# Substitutions in a minibinder against a Trebonia GYD domain protein

The target was a GYD domain-containing protein from Trebonia sp.

Target sequence: MSTYLYHLVQTPATLAKLIAAPEDRRQTIEPIYKAVGGSVLGFWYGVGGTDVYVLGDLPDDVVATALATRVTSSGAFSSVTTTKLLTVADMLTALGGSAATAAYRAPGEPA

The starting design was a helical minibinder of 63 residues that could not be placed reliably on the target.

Starting sequence: SLMEEVRRMAEELKPDGNPAVDVILAVLEAMEMAEGYDPKKERRTLKTMKKYLEELLEERAKQ

Computed backbone of the complex, before any changes:
Amino acid sequence: MSTYLYHLVQTPATLAKLIAAPEDRRQTIEPIYKAVGGSVLGFWYGVGGTDVYVLGDLPDDVVATALATRVTSSGAFSSVTTTKLLTVADMLTALGGSAATAAYRAPGEPA
Amino acid sequence: SLMEEVRRMAEELKPDGNPAVDVILAVLEAMEMAEGYDPKKERRTLKTMKKYLEELLEERAKQ
């Protein structure tokens, strides 16, 4: 289980359809996440209405990529960007690993 | 296999037009095409998909 942020840019055609028939897109996508063992943590629009941000948990990178590519292939968005996120705990673990590489000596440094 | 069971159930439900079923089919295809596919690693996800599809089939049968 990992946390992913999707950034989606709606096309003018998608916006025209939503103006004609408004819908709660968060309610539409929550069952999709549930079906693959994930959950939606947040759903926002950027001011101006073209940008969509979806934060959620998904089982792994393959599932997250399959979802992103399925959404991209729909043609509703001109851009779909996926960002895999680290927790604070993950970052602290990574920083601990960098400190452990203190055994790595740059050329010319004392032992 | 568990993957074959999930695919069969999803294909039966595909004509209903549920977007979650379309995503399940896309995920199954990605799992099958992945190099080094490991059904043990994907088992929990496949069981979750199966449970979701079983619930949809049960709801359809009540109607």

All structures and effects on binding described here came from computation, not experiment. Each trial was built on and compared with the best design so far, called the reference. Target residues are always labelled as such; all others belong to the binder.

## Trial 1: V27I, L56F

V27I in helix 2 and L56F in helix 3 were together predicted to impair binding. Both enlarged hydrophobic side chains, but the binder's position remained uncertain, so contacts could not explain the loss.

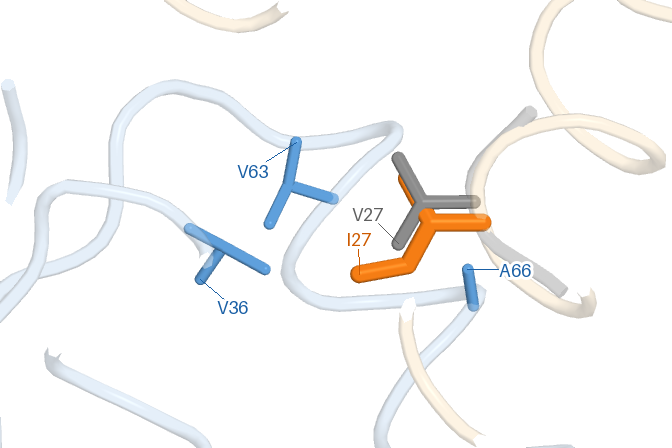
V27I with target V36, V63 and A66; close-ups show the old side chain in gray, the new in orange and target residues in blue. Dashes in these pictures mark polar contacts in a single prediction; the description keeps to bonds found in a majority of the models.

## Trial 2: V23R

With V23R in helix 2, the design was predicted to bind more weakly. A long, charged side chain may suit this position less than a hydrophobic one, though there was no dependable pose to confirm that.

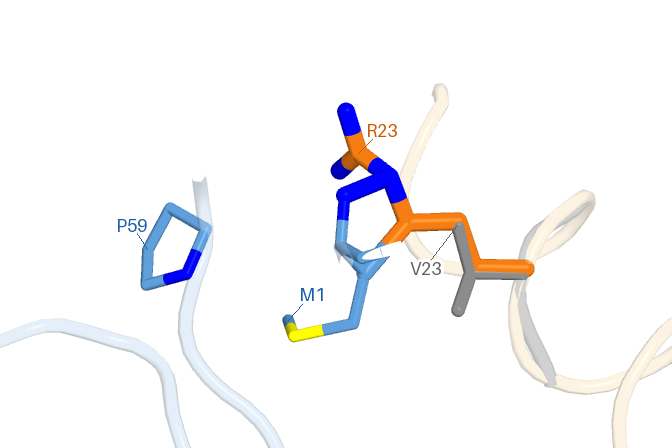
V23R with target M1 and P59, the old binder superimposed on the new pose.

## Trial 3: T48Y, Y52L

The helix 3 pair T48Y and Y52L was predicted to impair binding. In effect, it moved a tyrosine back by one turn, and the interface stayed undefined.

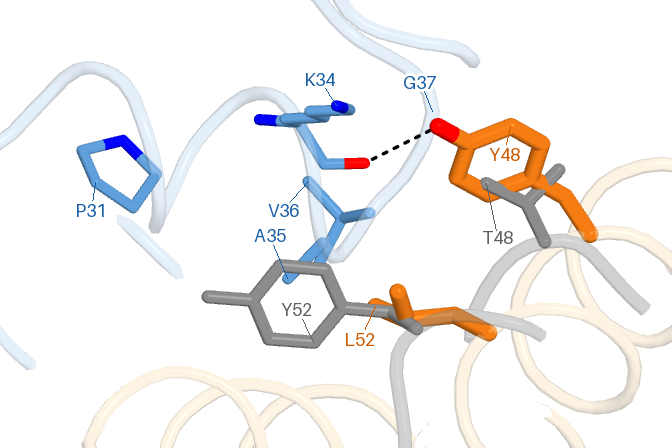
T48Y and Y52L with target P31, K34, A35, V36 and G37.

## Trial 4: T48N

T48N left predicted binding about the same. Exchanging a hydroxyl for an amide kept this position polar and did not settle the binder's placement.

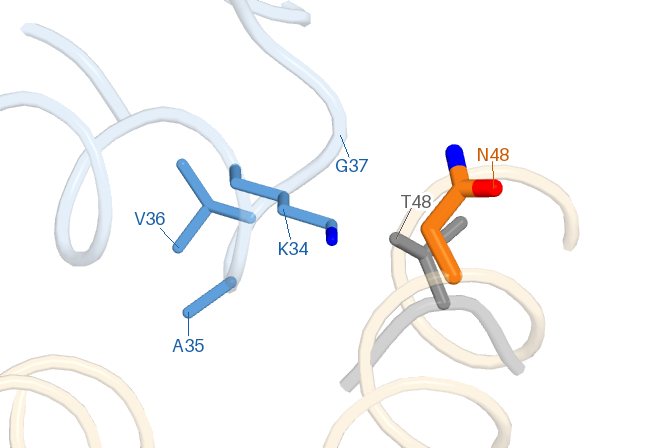
T48N with target K34, A35, V36 and G37.

## Trial 5: T48S

T48S made little difference to predicted binding. Serine kept the hydroxyl and dropped a methyl group, again without a trustworthy pose. The starting design remained the reference.

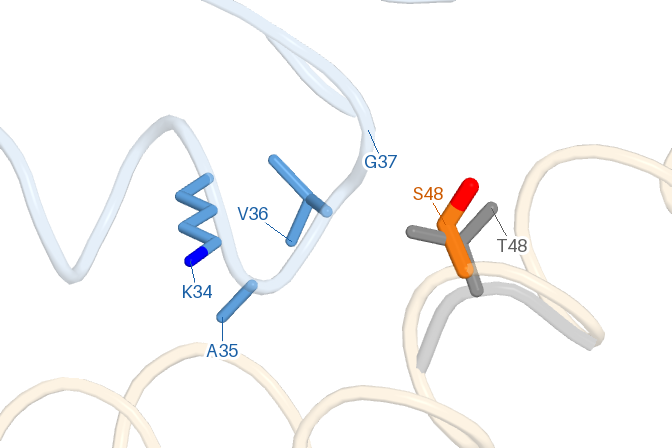
T48S with target K34, A35, V36 and G37.

## Trial 6: A26F, A30Q

A26F and A30Q, both in helix 2, gave a design predicted to bind more weakly. Small alanines became an aromatic ring and a polar amide, but with the docking unresolved, the cause was unclear.

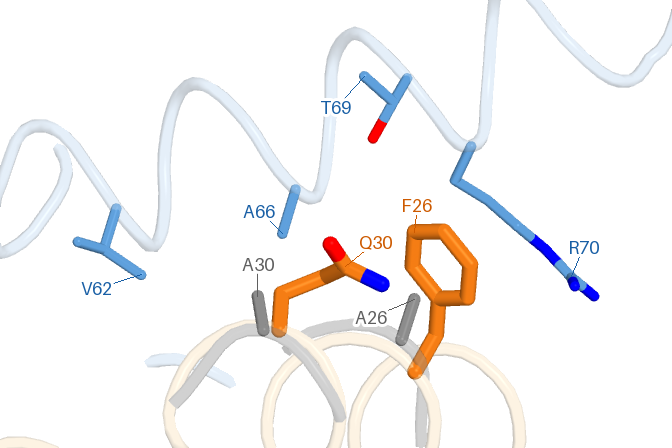
A26F and A30Q with target V62, A66, T69 and R70.

## Trial 7: V27A, E42D, Y52F

Combining V27A in helix 2 with E42D and Y52F in helix 3 was predicted to impair binding. Each substitution trimmed a side chain, and no reliable contacts showed which mattered.

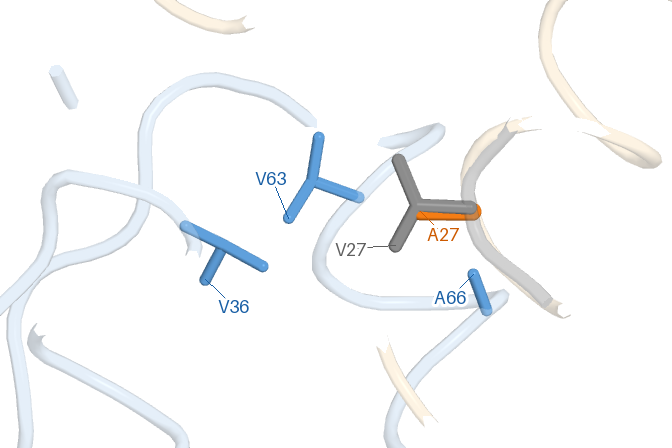
V27A with target V36, V63 and A66.

## Trial 8: V23F, A26D, Y52F

V23F and A26D in helix 2, with Y52F in helix 3, were predicted to improve binding greatly. The binder now took a well-defined position. F23 lay in a hydrophobic patch formed by target I32, V36, V63, A66 and L67. D26 formed a salt bridge with target R70, and F52 rested against target K34 and A35.

A ring covering nonpolar surface beside a charge pair plausibly anchored helix 2, although no substitution was tested alone. This design became the reference.

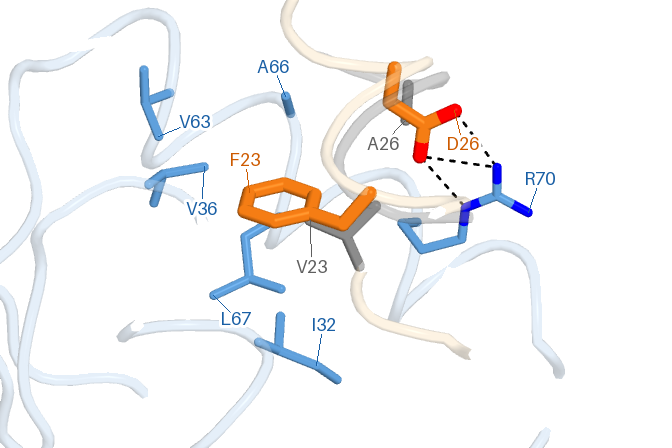
V23F and A26D with target I32, V36, V63, A66, L67 and R70.

## Trial 9: I24N, T48S, M49H

With I24N in helix 2 and T48S and M49H in helix 3, the design was predicted to bind far more weakly. Previously, I24 had met target A35, T48 had lain against target V36 and G37, and M49 had grazed target A35 and V36. The defined pose was now lost, perhaps because more polar side chains suited this nonpolar stretch poorly.

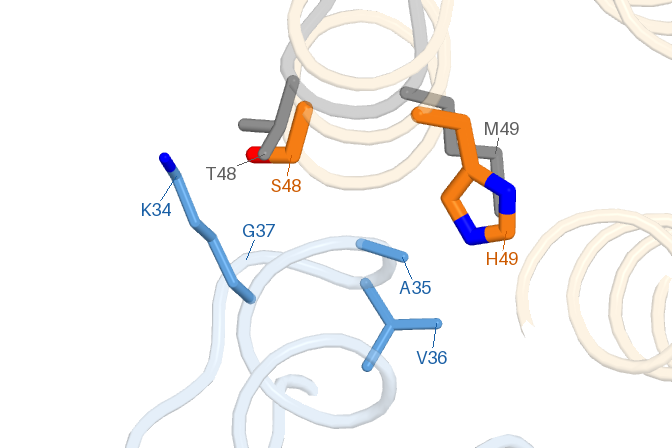
T48S and M49H with target K34, A35, V36 and G37.

## Trial 10: I24L, K41E, E55Q

I24L in helix 2, with K41E and E55Q in helix 3, was predicted to impair binding. L24 kept the contact with target A35, while Q55 lost a faint one with target K34. Target V36 gained contact with V27 and lost it with T48.

K41 had lain against target D60, whereas E41 met target P59 and put a negative charge near that aspartate. Repulsion was therefore a likely contributor.

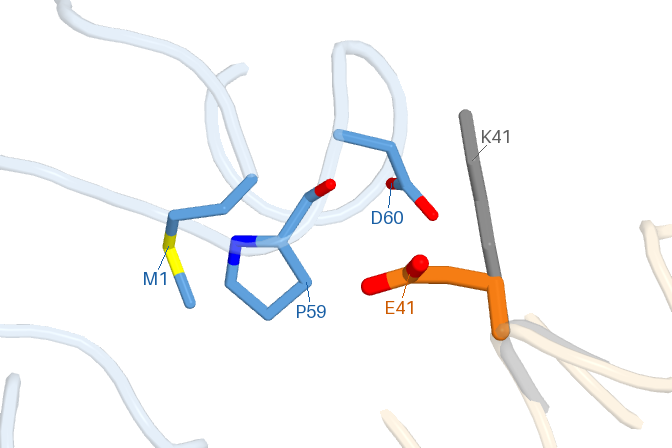
K41E with target M1, P59 and D60.

## Trial 11: F23V, I24V, D26S

F23V, I24V and D26S, all in helix 2, were predicted to impair binding severely. V23 still reached target I32 and L67, but not target V36, V63 or A66. V24 only brushed the surface, S26 gave up the salt bridge to target R70, and T48 lost contact with target V36. Reduced hydrophobic cover and the missing charge pair probably both counted.

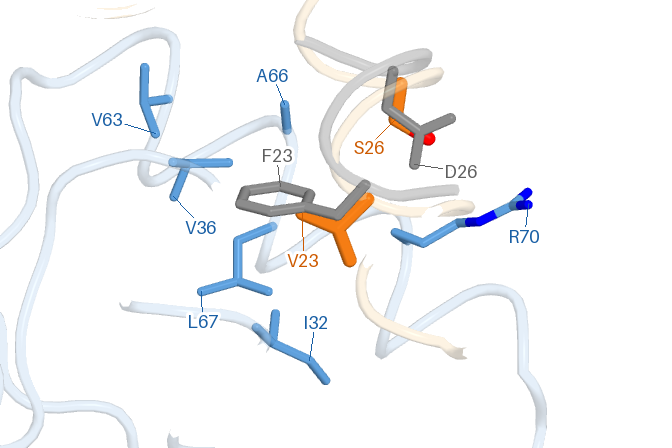
F23V and D26S with target I32, V36, V63, A66, L67 and R70.

## Trial 12: Y37I

Y37I, in the loop between helices 2 and 3, was predicted to impair binding. Tyrosine had hydrogen-bonded to target D60 and leaned on target D60 and V62. Isoleucine, shorter and without a hydroxyl, made no lasting contact, suggesting that this position needed tyrosine's reach, its hydrogen bond or both.

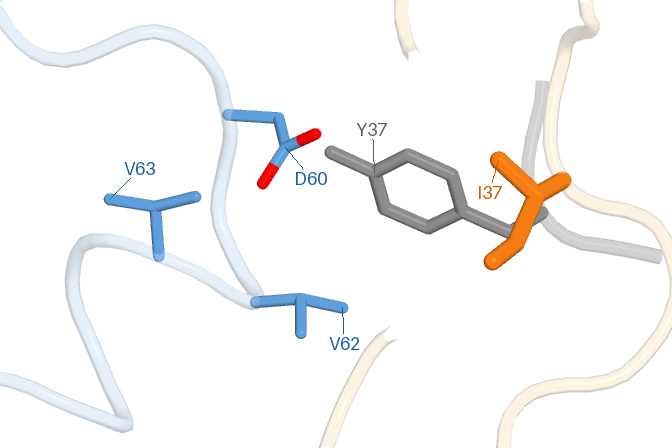
Y37I with target D60, V62 and V63.

## Trial 13: F23Y, D26E

Predicted binding was essentially unchanged by F23Y and D26E in helix 2. Y23 covered most of the same hydrophobic patch, trading packing against target V63 for a hydrogen bond to its backbone. E26 kept the salt bridge to target R70, touched target A66 and hydrogen-bonded to target T69.

Keeping a ring and an acid apparently preserved what mattered, while the added hydrogen bonds brought no net gain. The trial 8 design stayed the reference.

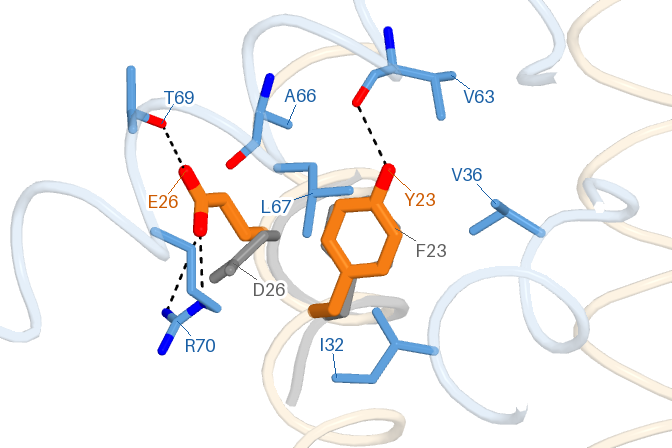
F23Y and D26E with target I32, V36, V63, A66, L67, T69 and R70.

## Trial 14: M33E, K47R

With M33E in helix 2 and K47R in helix 3, the design was predicted to bind more tightly. Neither position engaged the target consistently before or after, so contacts did not explain the gain. Both substitutions were carried forward.

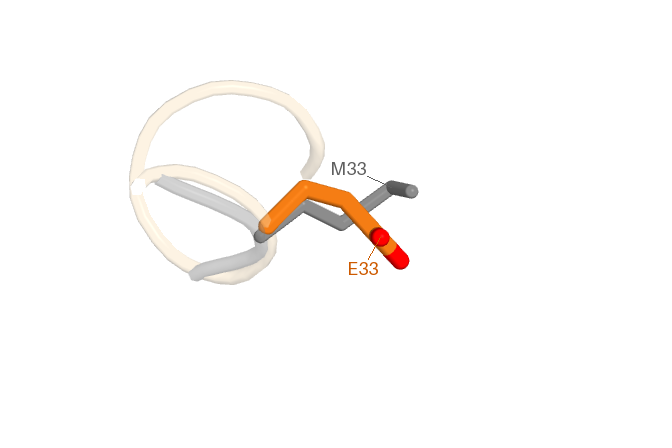
M33E, with no target residue near enough to be drawn.

## Trial 15: A30G, Y37G, F52L

A30G in helix 2, Y37G in the loop and F52L in helix 3 were predicted to impair binding sharply. In the reference, A30 skimmed target V62, Y37 engaged target D60 and V62, and F52 covered target P31, K34 and A35. The variant could no longer be placed reliably. Losing both rings may have been responsible, and the glycines may also have loosened the backbone.

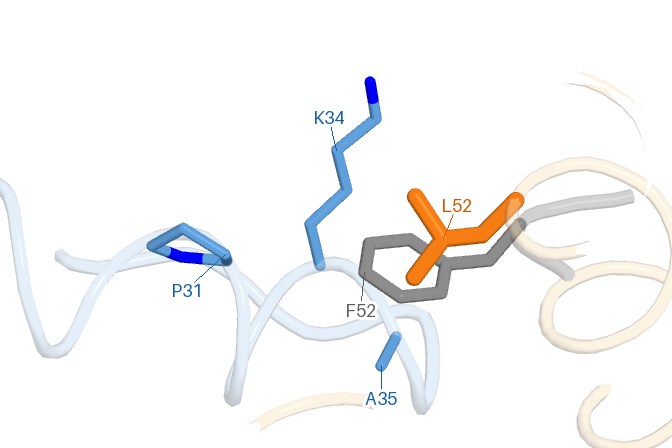
F52L with target P31, K34 and A35.

## Trial 16: D26Y, Y37I

D26Y in helix 2 and Y37I in the loop gave a design predicted to bind much more weakly. Y26 lay against target A66 and R70 and hydrogen-bonded to target T69, but the salt bridge was gone. I37 lost target D60 and only grazed target V62. Elsewhere, F23 and V27 lost contact with target V63, while M49 settled against target V36.

The drop exceeded that for Y37I alone, suggesting an added cost from D26Y, although the reference had since changed.

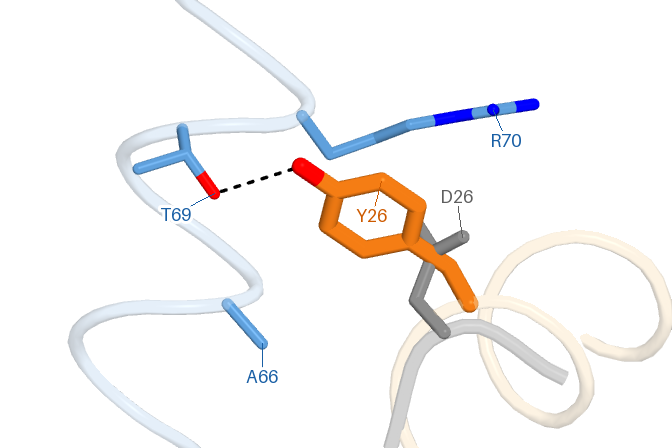
D26Y with target A66, T69 and R70.

## Trial 17: T45I

T45I in helix 3 was predicted to improve binding. Threonine had made only glancing contact with target V36 and P59. Isoleucine packed against target P59, and K41, a turn away, gained a salt bridge to target D60. The larger, nonpolar side chain probably matched the proline ring better. This design became the reference.

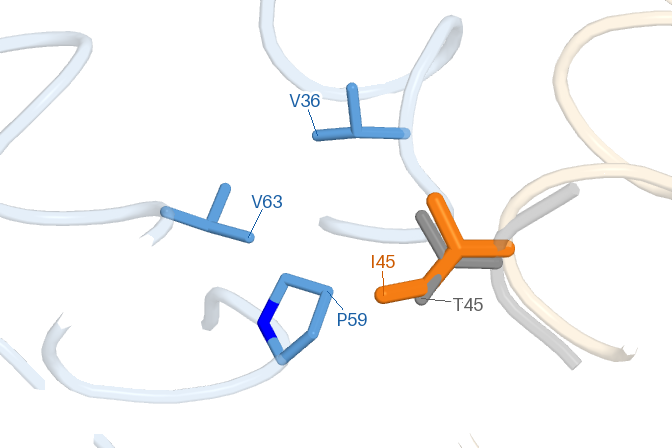
T45I with target V36, P59 and V63.

## Trial 18: F23V, D26A, F52Y

F23V and D26A in helix 2, with F52Y in helix 3, were predicted to impair binding greatly. These restored the starting residues. V23 retained only target I32 and L67, A26 touched target R70 without pairing its charge, and Y52 kept target A35 but lost target P31 and K34. D22 took up a salt bridge with target R70 and V27 met target V36, but these evidently did not compensate.

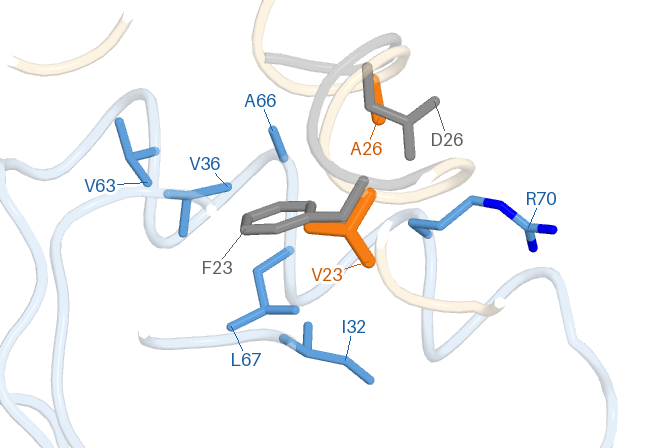
F23V and D26A with target I32, V36, V63, A66, L67 and R70.

## Trial 19: D26N, A30V

With D26N and A30V in helix 2, the design was predicted to bind more weakly. N26, similar to aspartate in shape but neutral, lost the salt bridge and only brushed target A66 and R70. V30 made fuller contact with target V62 as Y37 lost its own, and A20 reached target P31. The missing charge was a plausible cause, though valine may also have displaced the tyrosine.

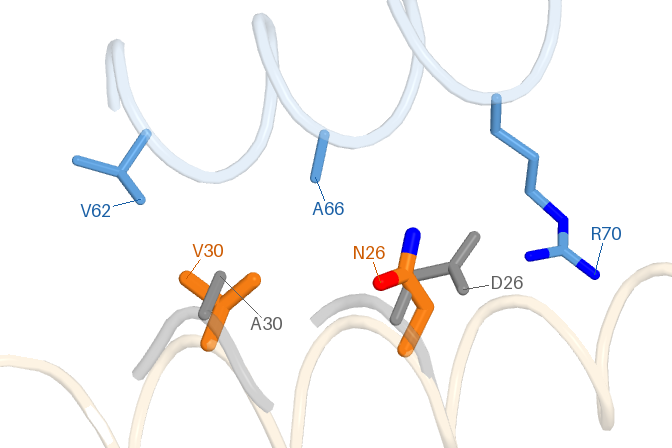
D26N and A30V with target V62, A66 and R70.

## The final design

The best design came from trial 17 and carried V23F, A26D, M33E, T45I, K47R and Y52F. It had a confidently modelled interface and was predicted to bind far more tightly than the start.

Final sequence: SLMEEVRRMAEELKPDGNPAVDFILDVLEAMEEAEGYDPKKERRILRTMKKFLEELLEERAKQ

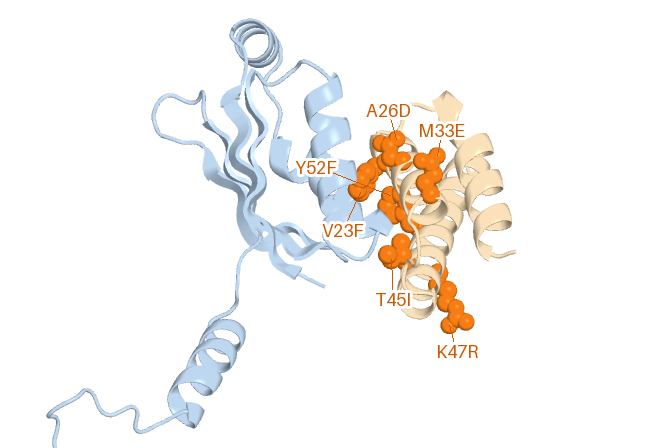
The final complex, with the target in pale blue, the binder in pale orange and side chains that differ from the start as orange spheres.

## What this target wants from a binder

On helix 2, the predictions favored phenylalanine or tyrosine at position 23, against the hydrophobic patch around target I32, V36 and L67, and aspartate or glutamate at 26, paired with target R70. Both preferences were inferred from combined substitutions. Nonpolar P19, A20, I24 and V27 extended the packing over target I32, A35 and V63.

In the loop and helix 3, they favored tyrosine at 37 and lysine at 41 beside target D60, and isoleucine at 45 against target P59. T48 covered target V36 and G37, F52 lay across target P31, K34 and A35, and E55 paired with target K34. E33 and R47 were favored together without an evident contact.

The predictions argued against replacing Y37 with isoleucine, and against combinations that shrank F23, removed the charge at 26, put an acid near target D60 or made the side chains facing target A35 and V36 more polar.